# Nanobody design against an SDR family oxidoreductase

The target, an SDR family oxidoreductase from the Terrabacteria group: MHELNVADKSGVQALPATVARRWGAVDGLVHCAGIIQPFTRLKDLDFETIDRVFSVNWSGTLYLTKTFLPVLLDRPEGHIVNVSSMGGFLPVPGQTIYGASKAAVKLLTEGLHAECEGTTVRVTSVFPGGVATNIGANSGVAMPVDEAAAARQAGRITTPERAARDILDGMERDAYRVLIGSDARMMDRLYRLSPRRAAGLIATKMKDLLNR

The starting nanobody: QVQLQESGGGLVQAGGSLRLSCAASGNISDFSFVGWYRQAPGKERELVASIVIKGGINYADSVKGRFTISRDNAKNTVYLQMNSLKPEDTAVYYCAASRFFIIIGKKPIPLGPDYWGQGTQVTVSS

Predicted complex (target, then binder):
Amino acid sequence: MHELNVADKSGVQALPATVARRWGAVDGLVHCAGIIQPFTRLKDLDFETIDRVFSVNWSGTLYLTKTFLPVLLDRPEGHIVNVSSMGGFLPVPGQTIYGASKAAVKLLTEGLHAECEGTTVRVTSVFPGGVATNIGANSGVAMPVDEAAAARQAGRITTPERAARDILDGMERDAYRVLIGSDARMMDRLYRLSPRRAAGLIATKMKDLLNR
Amino acid sequence: QVQLQESGGGLVQAGGSLRLSCAASGNISDFSFVGWYRQAPGKERELVASIVIKGGINYADSVKGRFTISRDNAKNTVYLQMNSLKPEDTAVYYCAASRFFIIIGKKPIPLGPDYWGQGTQVTVSS
């Protein structure tokens, strides 16, 4: 395996030939990874970090998706799965640039789904929840054990096995979008009904972490 | 910049157990593929176990039922619990992570683990 920089357009453009030589025909592309920003307000976030988040999360997803799309269109059945985030539709203070990058992935993926209608390529957007847990781990502030246990019991933080099952199930049924975790499902519903109330709720939950 | 560091290797008698740890300097949950590879003397490096898409778990046939991969996001660590060890499991074990994978047939193929650990030796005596 050789190192791949997904922000390197030329390197990504060479991948289909390399993959065809080593493994044969590609039936799917799954892009689930990105980088998160430090948990801090935009005014305190440096430009280098902003640029890197977008080059990896946005440009990398765009380059891979665009490069493999014609390869997948030549297959009897193809799949594209791009992982956004609950933070891609729900504005989270302290994660504004991360959220913007994942919102771009969301809209790209949903728009591509519409373009692929009537073709053999299926396109799925995935929105994992667990925003509070991810922010705590990234900032070095752990979620209290009682709160983590309660969230897991309520289904807000999905086990690794369940998350994989949800994504695989979505691919098999050609789902338009997959929401992972009850928190993602609930906040998706609330945001669609009242964006201001949903944004206010998450801002209130994040207030203590931001004021530290 | 992500760095991976393995630990937990050592010498163990056949039938014994070891638990390998892979600590990451970056957020390991950002990777669509996290896995353990091994390389026995004179052999090519092979995938042993992986976590794909934040929880999809795959094992090589030679270790199914004996090895368990897991992840602790709070500790930013990936584990490989190795039970019922055999002399054939003797190898250097490497932790690796990648941001994406492709599907060929129904098999997930990571396109280059972006990051590798330095490896930890596991020796199983008969």

The site centred on the target strand from D27 to H31, flanked by loops and helices. The binder's CDR3 ran alongside it, with backbone hydrogen bonds from R99, F101 and I103, while F100 and I102 reached into neighbouring hydrophobic patches. Numbering is sequential along each chain, without an antibody scheme. All structures and outcomes were computed, and none was measured.

## Trial 1

The substitutions were I to V at position 109 and P to L at position 113. I'd call the pair a predicted loser for binding. Binder I109 had rested on target W23, and P113 had grazed target M1. Valine offers less reach, but the variant could not be placed reliably, leaving the cause open.

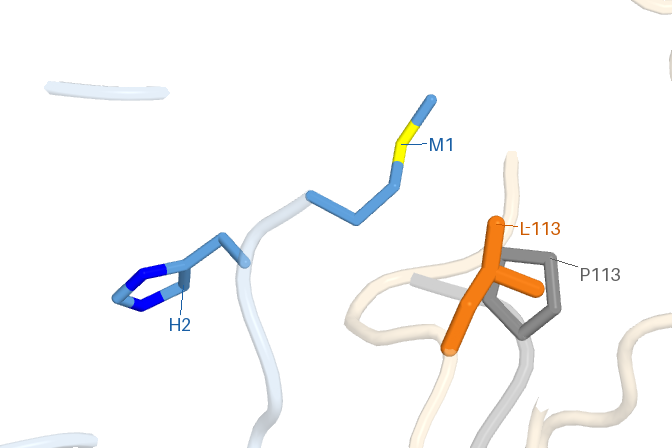
P to L at position 113 near target M1 and H2, with the old side chain gray, the new one orange and target residues blue. Here and below, any dashes link polar atoms that lie close in one sampled model; the text follows the consensus of the predictions, so the two can differ.

## Trial 2

With G to R at both positions 55 and 105, the predicted interaction suffered. Binder G55 had lain near target E161, and G105 had hydrogen-bonded to target D27. Nearby acids might seem to invite arginine, but no dependable pose emerged. These loops may need glycine's flexibility.

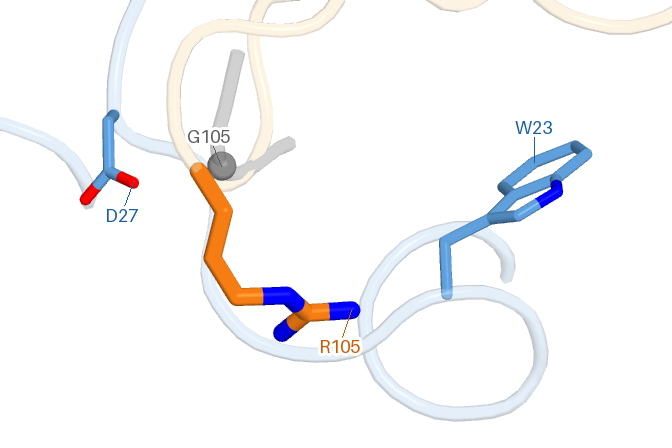
G to R at position 105, with target W23 and D27.

## Trial 3

This trial combined D to N at position 30, G to I at position 55 and Y to V at position 115. Next to the starting design, it was predicted to bind worse. The original residues had touched the target lightly at most, and the new pose was uncertain, so contacts offered no explanation.

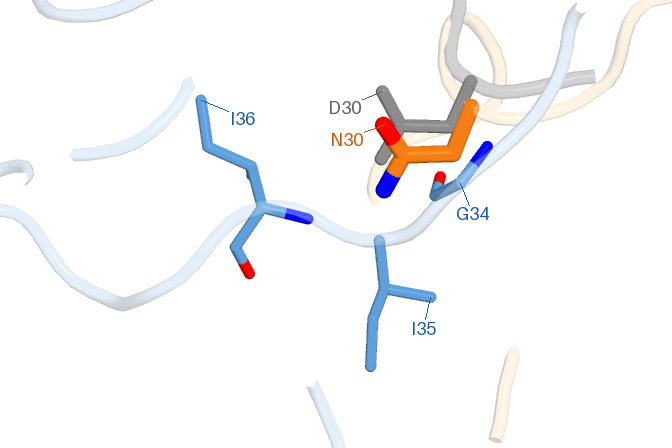
D to N at position 30, laid onto the earlier pose, with target G34, I35 and I36.

## Trial 4

The variant with K to R at position 54, F to Q at position 100 and L to F at position 111 was a weaker predicted binder, with an unresolved pose. Binder F100 had nestled among target L4, V6, H31 and L64, and L111 against target F68. Polar glutamine probably suited that largely oily pocket poorly.

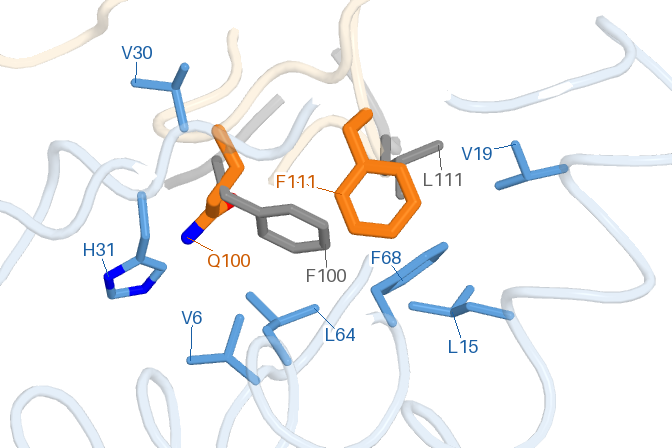
L to F at position 111 and F to Q at position 100, with target V6, L15, L64 and F68.

## Trial 5

The substitutions were K to D at position 54, I to L at position 102 and P to F at position 113. I'd call them neutral for predicted binding. Binder D54 formed a salt bridge with target R165, L102 added target L29 to its hydrophobic neighbours, and F113 settled against target M1. Losing binder G105's hydrogen bond may have offset these gains.

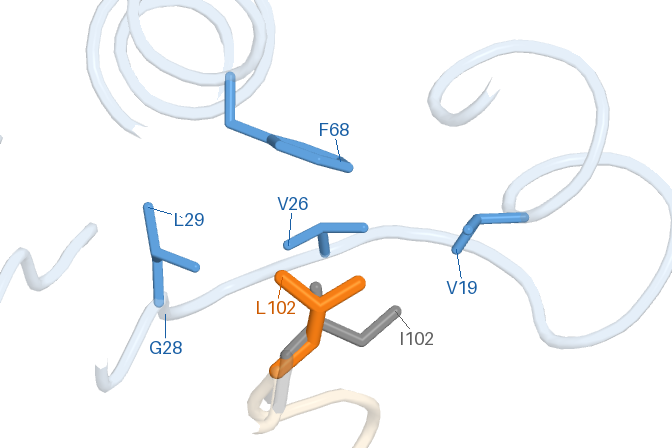
I to L at position 102, with target V19, V26, L29 and F68.

## Trial 6

With R to T at position 99, F to M at position 101 and I to L at position 109, the modelled interaction was essentially unaffected. Binder T99 added a backbone bond to target C32, while M101 and L109 kept their partners, target V30 and W23. Backbone pairing can tolerate varied side chains. The starting design remained the best so far.

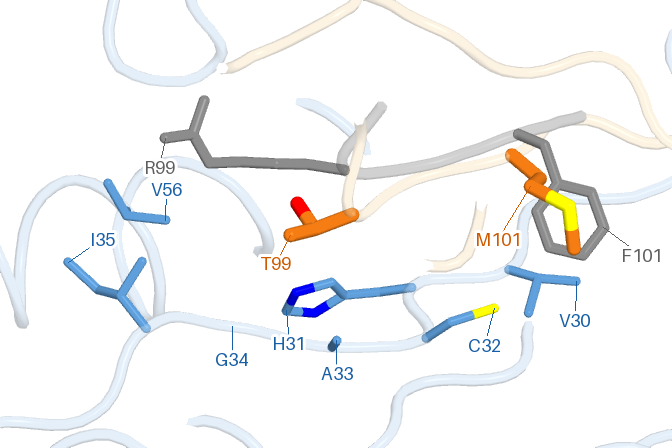
R to T at position 99 and F to M at position 101, along target V30 to I35.

## Trial 7

This trial made R to F at position 99 and F to Y at position 101. Next to the best design so far, it was predicted to bind better, and both were kept. Binder F99 shifted its backbone bond from target A33 to C32 and extended its packing to G34, I35 and V56. Y101 retained its hold on target V30. The ring's new hydrophobic contacts at 99 were the likelier cause, though neither substitution was tested alone.

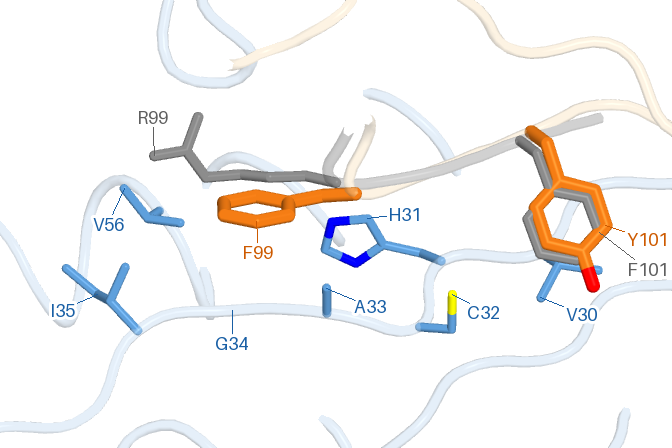
R to F at position 99 and F to Y at position 101, with target V30, C32, I35 and V56.

## Trial 8

The variant with K to D at position 54, Y to F at position 101 and G to N at position 105 was a weaker predicted binder. Binder D54 removed a like-charge encounter with target R165 but formed no salt bridge. F101 and N105 kept their backbone bonds, while binder I104 left target A25. Replacing glycine may have strained the loop tip.

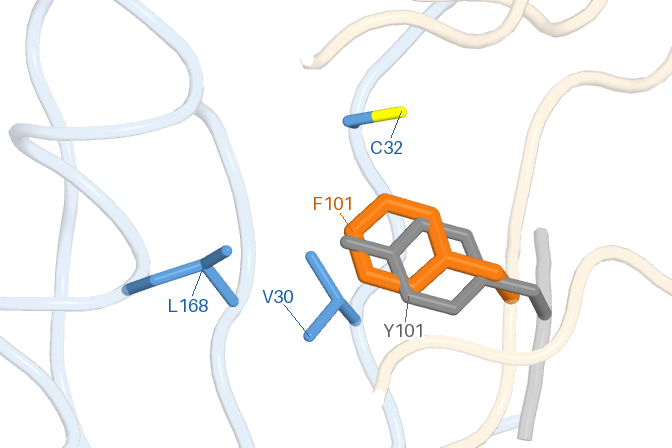
Y to F at position 101, with target V30, C32 and L168.

## Trial 9

The substitutions were I to Y at position 28, F to L at position 100 and I to T at position 102. I'd call this a heavy loser in predicted binding, and its pose was unreliable. Binder F100 had filled its pocket, and I102 had met target V19, V26 and F68. Shrinking both anchors and making one polar plausibly undermined the grip.

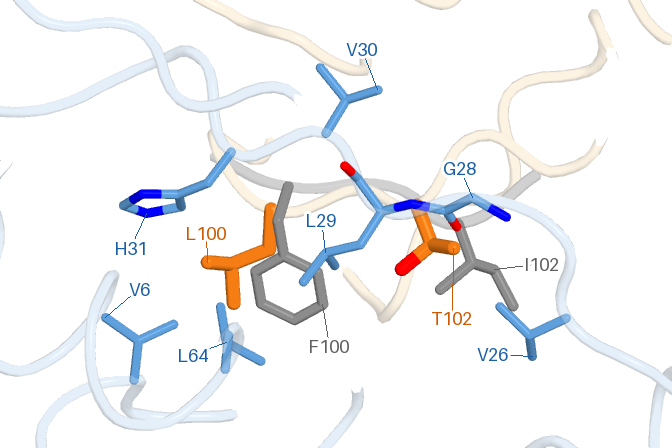
F to L at position 100 and I to T at position 102, laid onto the earlier pose, with target V6, V26 and L64.

## Trial 10

With F to D at position 99, Y to F at position 101 and I to V at position 109, the predicted interaction suffered badly. No trustworthy pose remained. My main suspect was binder D99, a carboxylate where a ring had covered target I35 and V56.

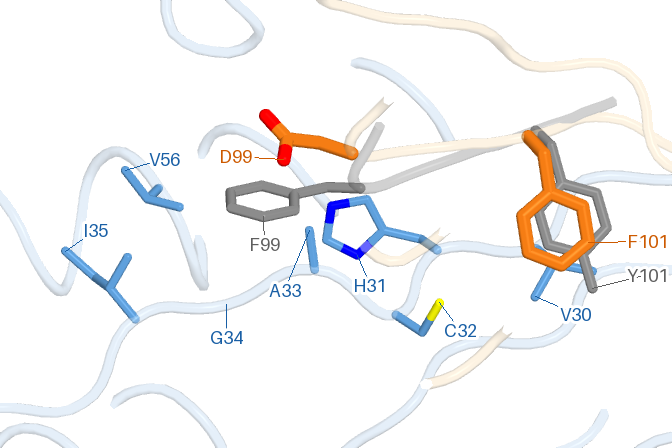
F to D at position 99 and Y to F at position 101, with target V30, I35 and V56.

## Trial 11

This trial combined S to A at position 32, K to S at position 54 and L to E at position 111. Next to the best design so far, it was predicted to bind far better, and all three were kept. Binder E111 gave up target F68 but still touched V19, adding a salt bridge to R22 and a hydrogen bond to W23. Glutamate seemed well matched to this polar rim. Binder S54 removed the positive charge near target R165, A32 made only light contact, and binder I53 moved onto target C32 and I167. Credit could not be divided.

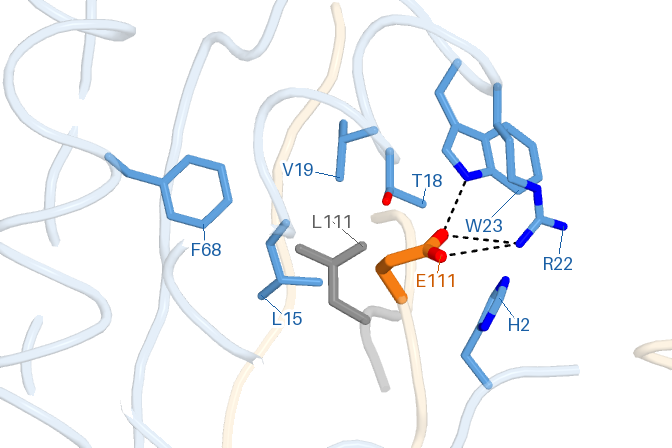
L to E at position 111, with target V19, R22, W23 and F68.

## Trial 12

The variant with Y to L at position 101 and I to N at position 109 was a weaker predicted binder. Both kept their partners, target V30 and W23, so contacts explained little. Asparagine may have been too polar for the tryptophan's face.

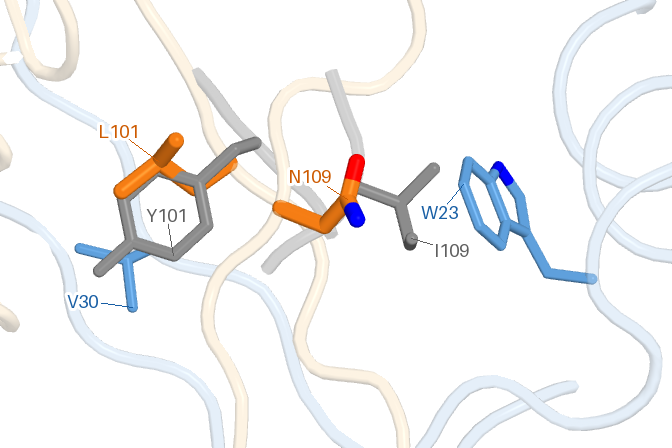
Y to L at position 101 and I to N at position 109, with target W23 and V30.

## Trial 13

The substitutions were Y to D at position 101, P to Y at position 113 and D to V at position 114. I'd call them a predicted loser. Binder D101 kept its backbone bond but stopped covering target V30. Y113 reached target H2, L15 and V19, while binder E111 lost V19 and F99 lost target G34 and I35. The tyrosine apparently did not repay these losses.

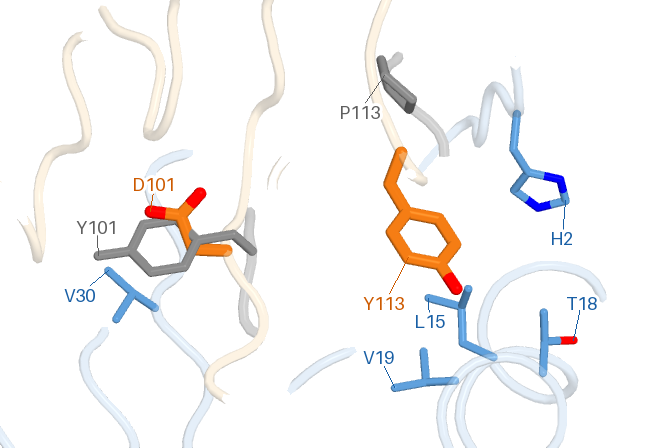
P to Y at position 113 and Y to D at position 101, with target H2, L15, V19 and V30.

## Trial 14

With A to Y at position 32 and I to L at position 103, the modelled interaction suffered greatly. Binder L103 preserved the bonds to target D27 and G28, and Y32 only brushed target A33. However, binder I53 lost target C32 and I167, and binder I28 lost its bond to target N138. The bulky tyrosine may have displaced CDR1 and CDR2.

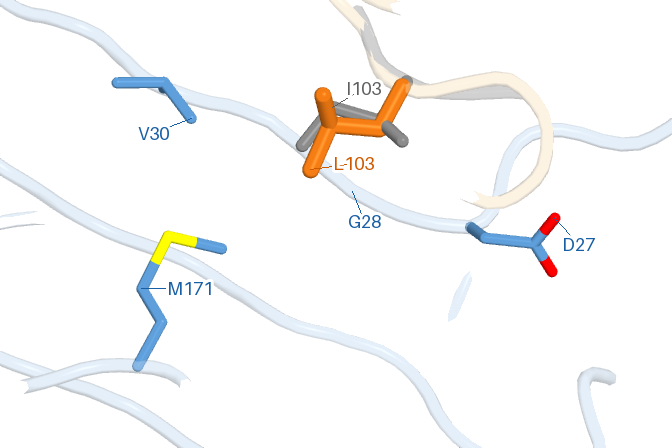
I to L at position 103, with target D27, G28, V30 and M171.

## Trial 15

This trial made D to L at position 30, S to D at position 54 and G to A at position 55. Next to the best design so far, it was predicted to bind far worse. Binder L30 drifted from target C32 and G34 toward T133, D54 met hydrophobic target L168, and A55 made no lasting contact. Binder I28 and S29 lost their bonds to target N138 and G34, suggesting that CDR1 had slipped.

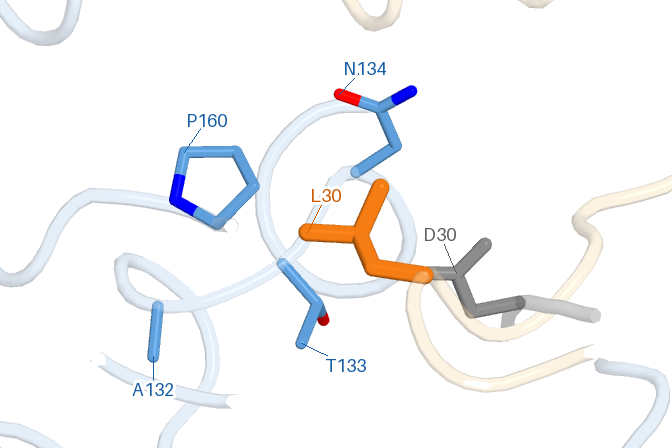
D to L at position 30, with the old binder laid onto the new pose, near target A132, T133, N134 and P160.

## Trial 16

The variant with S to V at position 29 and G to I at position 55 was a weaker predicted binder. Binder V29 kept the backbone pairing with target G34 and gained I35 and I36, but lost serine's other hydrogen bonds to G34 and N138. Binder I55 still only skimmed target A164. Polar bonds may have mattered more here than added packing.

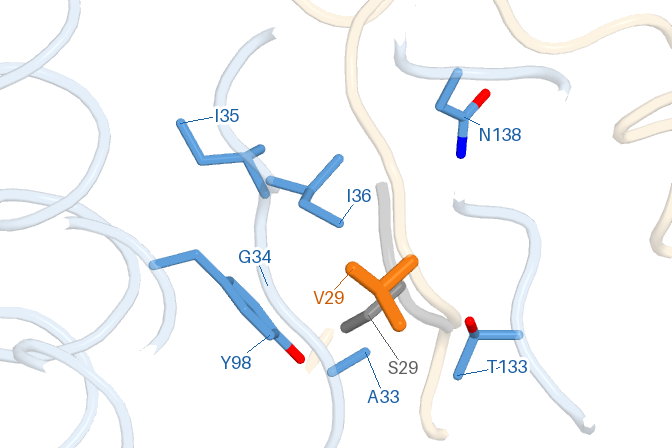
S to V at position 29, with target G34, I35, I36, Y98 and N138.

## Trial 17

The substitutions were I to T at position 57, I to L at position 102 and P to L at position 113. I'd call them a predicted winner, and all were kept. Binder L102 again reached target L29. L113 lay against target M1 and bonded backbone to backbone with H2, plausibly using the amide hydrogen that proline lacks. Binder T57 stayed clear of the target, and G105 lost its bond. Both leucines had appeared earlier without a gain, so context probably mattered.

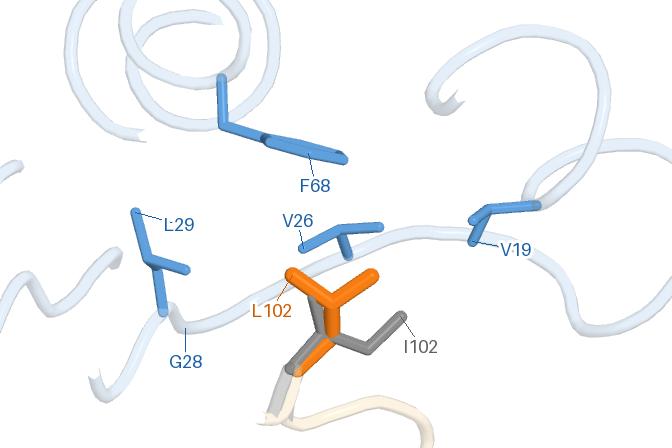
I to L at position 102, with target V19, V26, L29 and F68.

## Trial 18

With F to Y at positions 99 and 100 and L to F at position 102, the predicted interaction suffered. Binder Y99 lost target I35, Y100 lost target L4 and L15, and F102 gained no partners. CDR1's bonds to target G34, I36 and N138 also disappeared. The hydroxyls probably fitted poorly into these hydrophobic pockets.

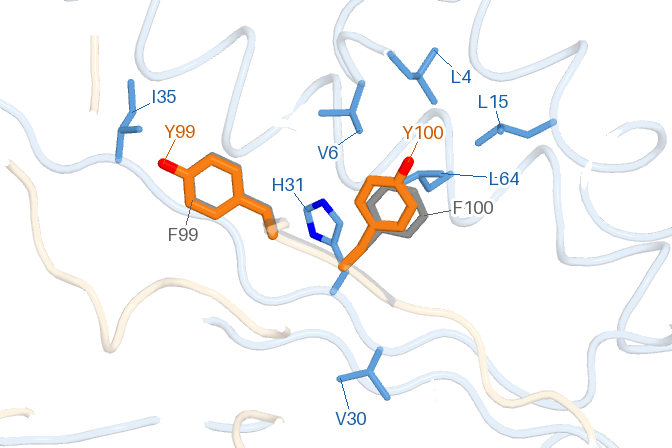
F to Y at positions 99 and 100, with target L4, V6, L15, I35 and L64.

## What this target wants

The best design came from trial 17 and carried the substitutions of trials 7, 11 and 17. It had a confidently modelled interface and was predicted to bind far better than the start.

Its sequence: QVQLQESGGGLVQAGGSLRLSCAASGNISDFAFVGWYRQAPGKERELVASIVISGGTNYADSVKGRFTISRDNAKNTVYLQMNSLKPEDTAVYYCAASFFYLIIGKKPIPEGLDYWGQGTQVTVSS

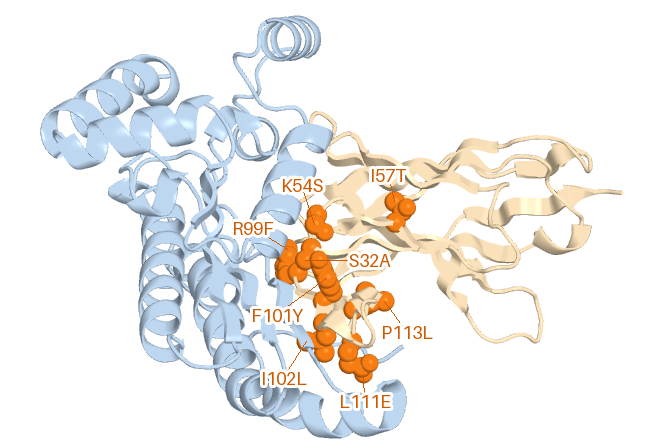
The final complex, with the target pale blue, the binder pale orange and side chains that differ from the start as orange spheres.

The predictions favored a CDR3 whose positions 99, 101 and 103 paired with the backbone from target D27 to C32. Around that spine, they favored phenylalanine at binder 99 and 100, tyrosine at 101 over target V30, and leucine at 102 toward target L29. Further along, they favored a hydrophobic residue at 109 against target W23, glutamate at 111 beside target R22, and leucine at 113 against target M1. Small residues at binder 32 and 54 accompanied good CDR1 and CDR2 contacts, and serine at 29 supplied hydrogen bonds.

The predictions disfavored aspartate at binder 99 or 101, smaller or more polar residues at 100 and 102, bulk at 32, and replacing glycine at 55 or 105. Every substitution was tested in combination, so these single-position preferences remain inferences.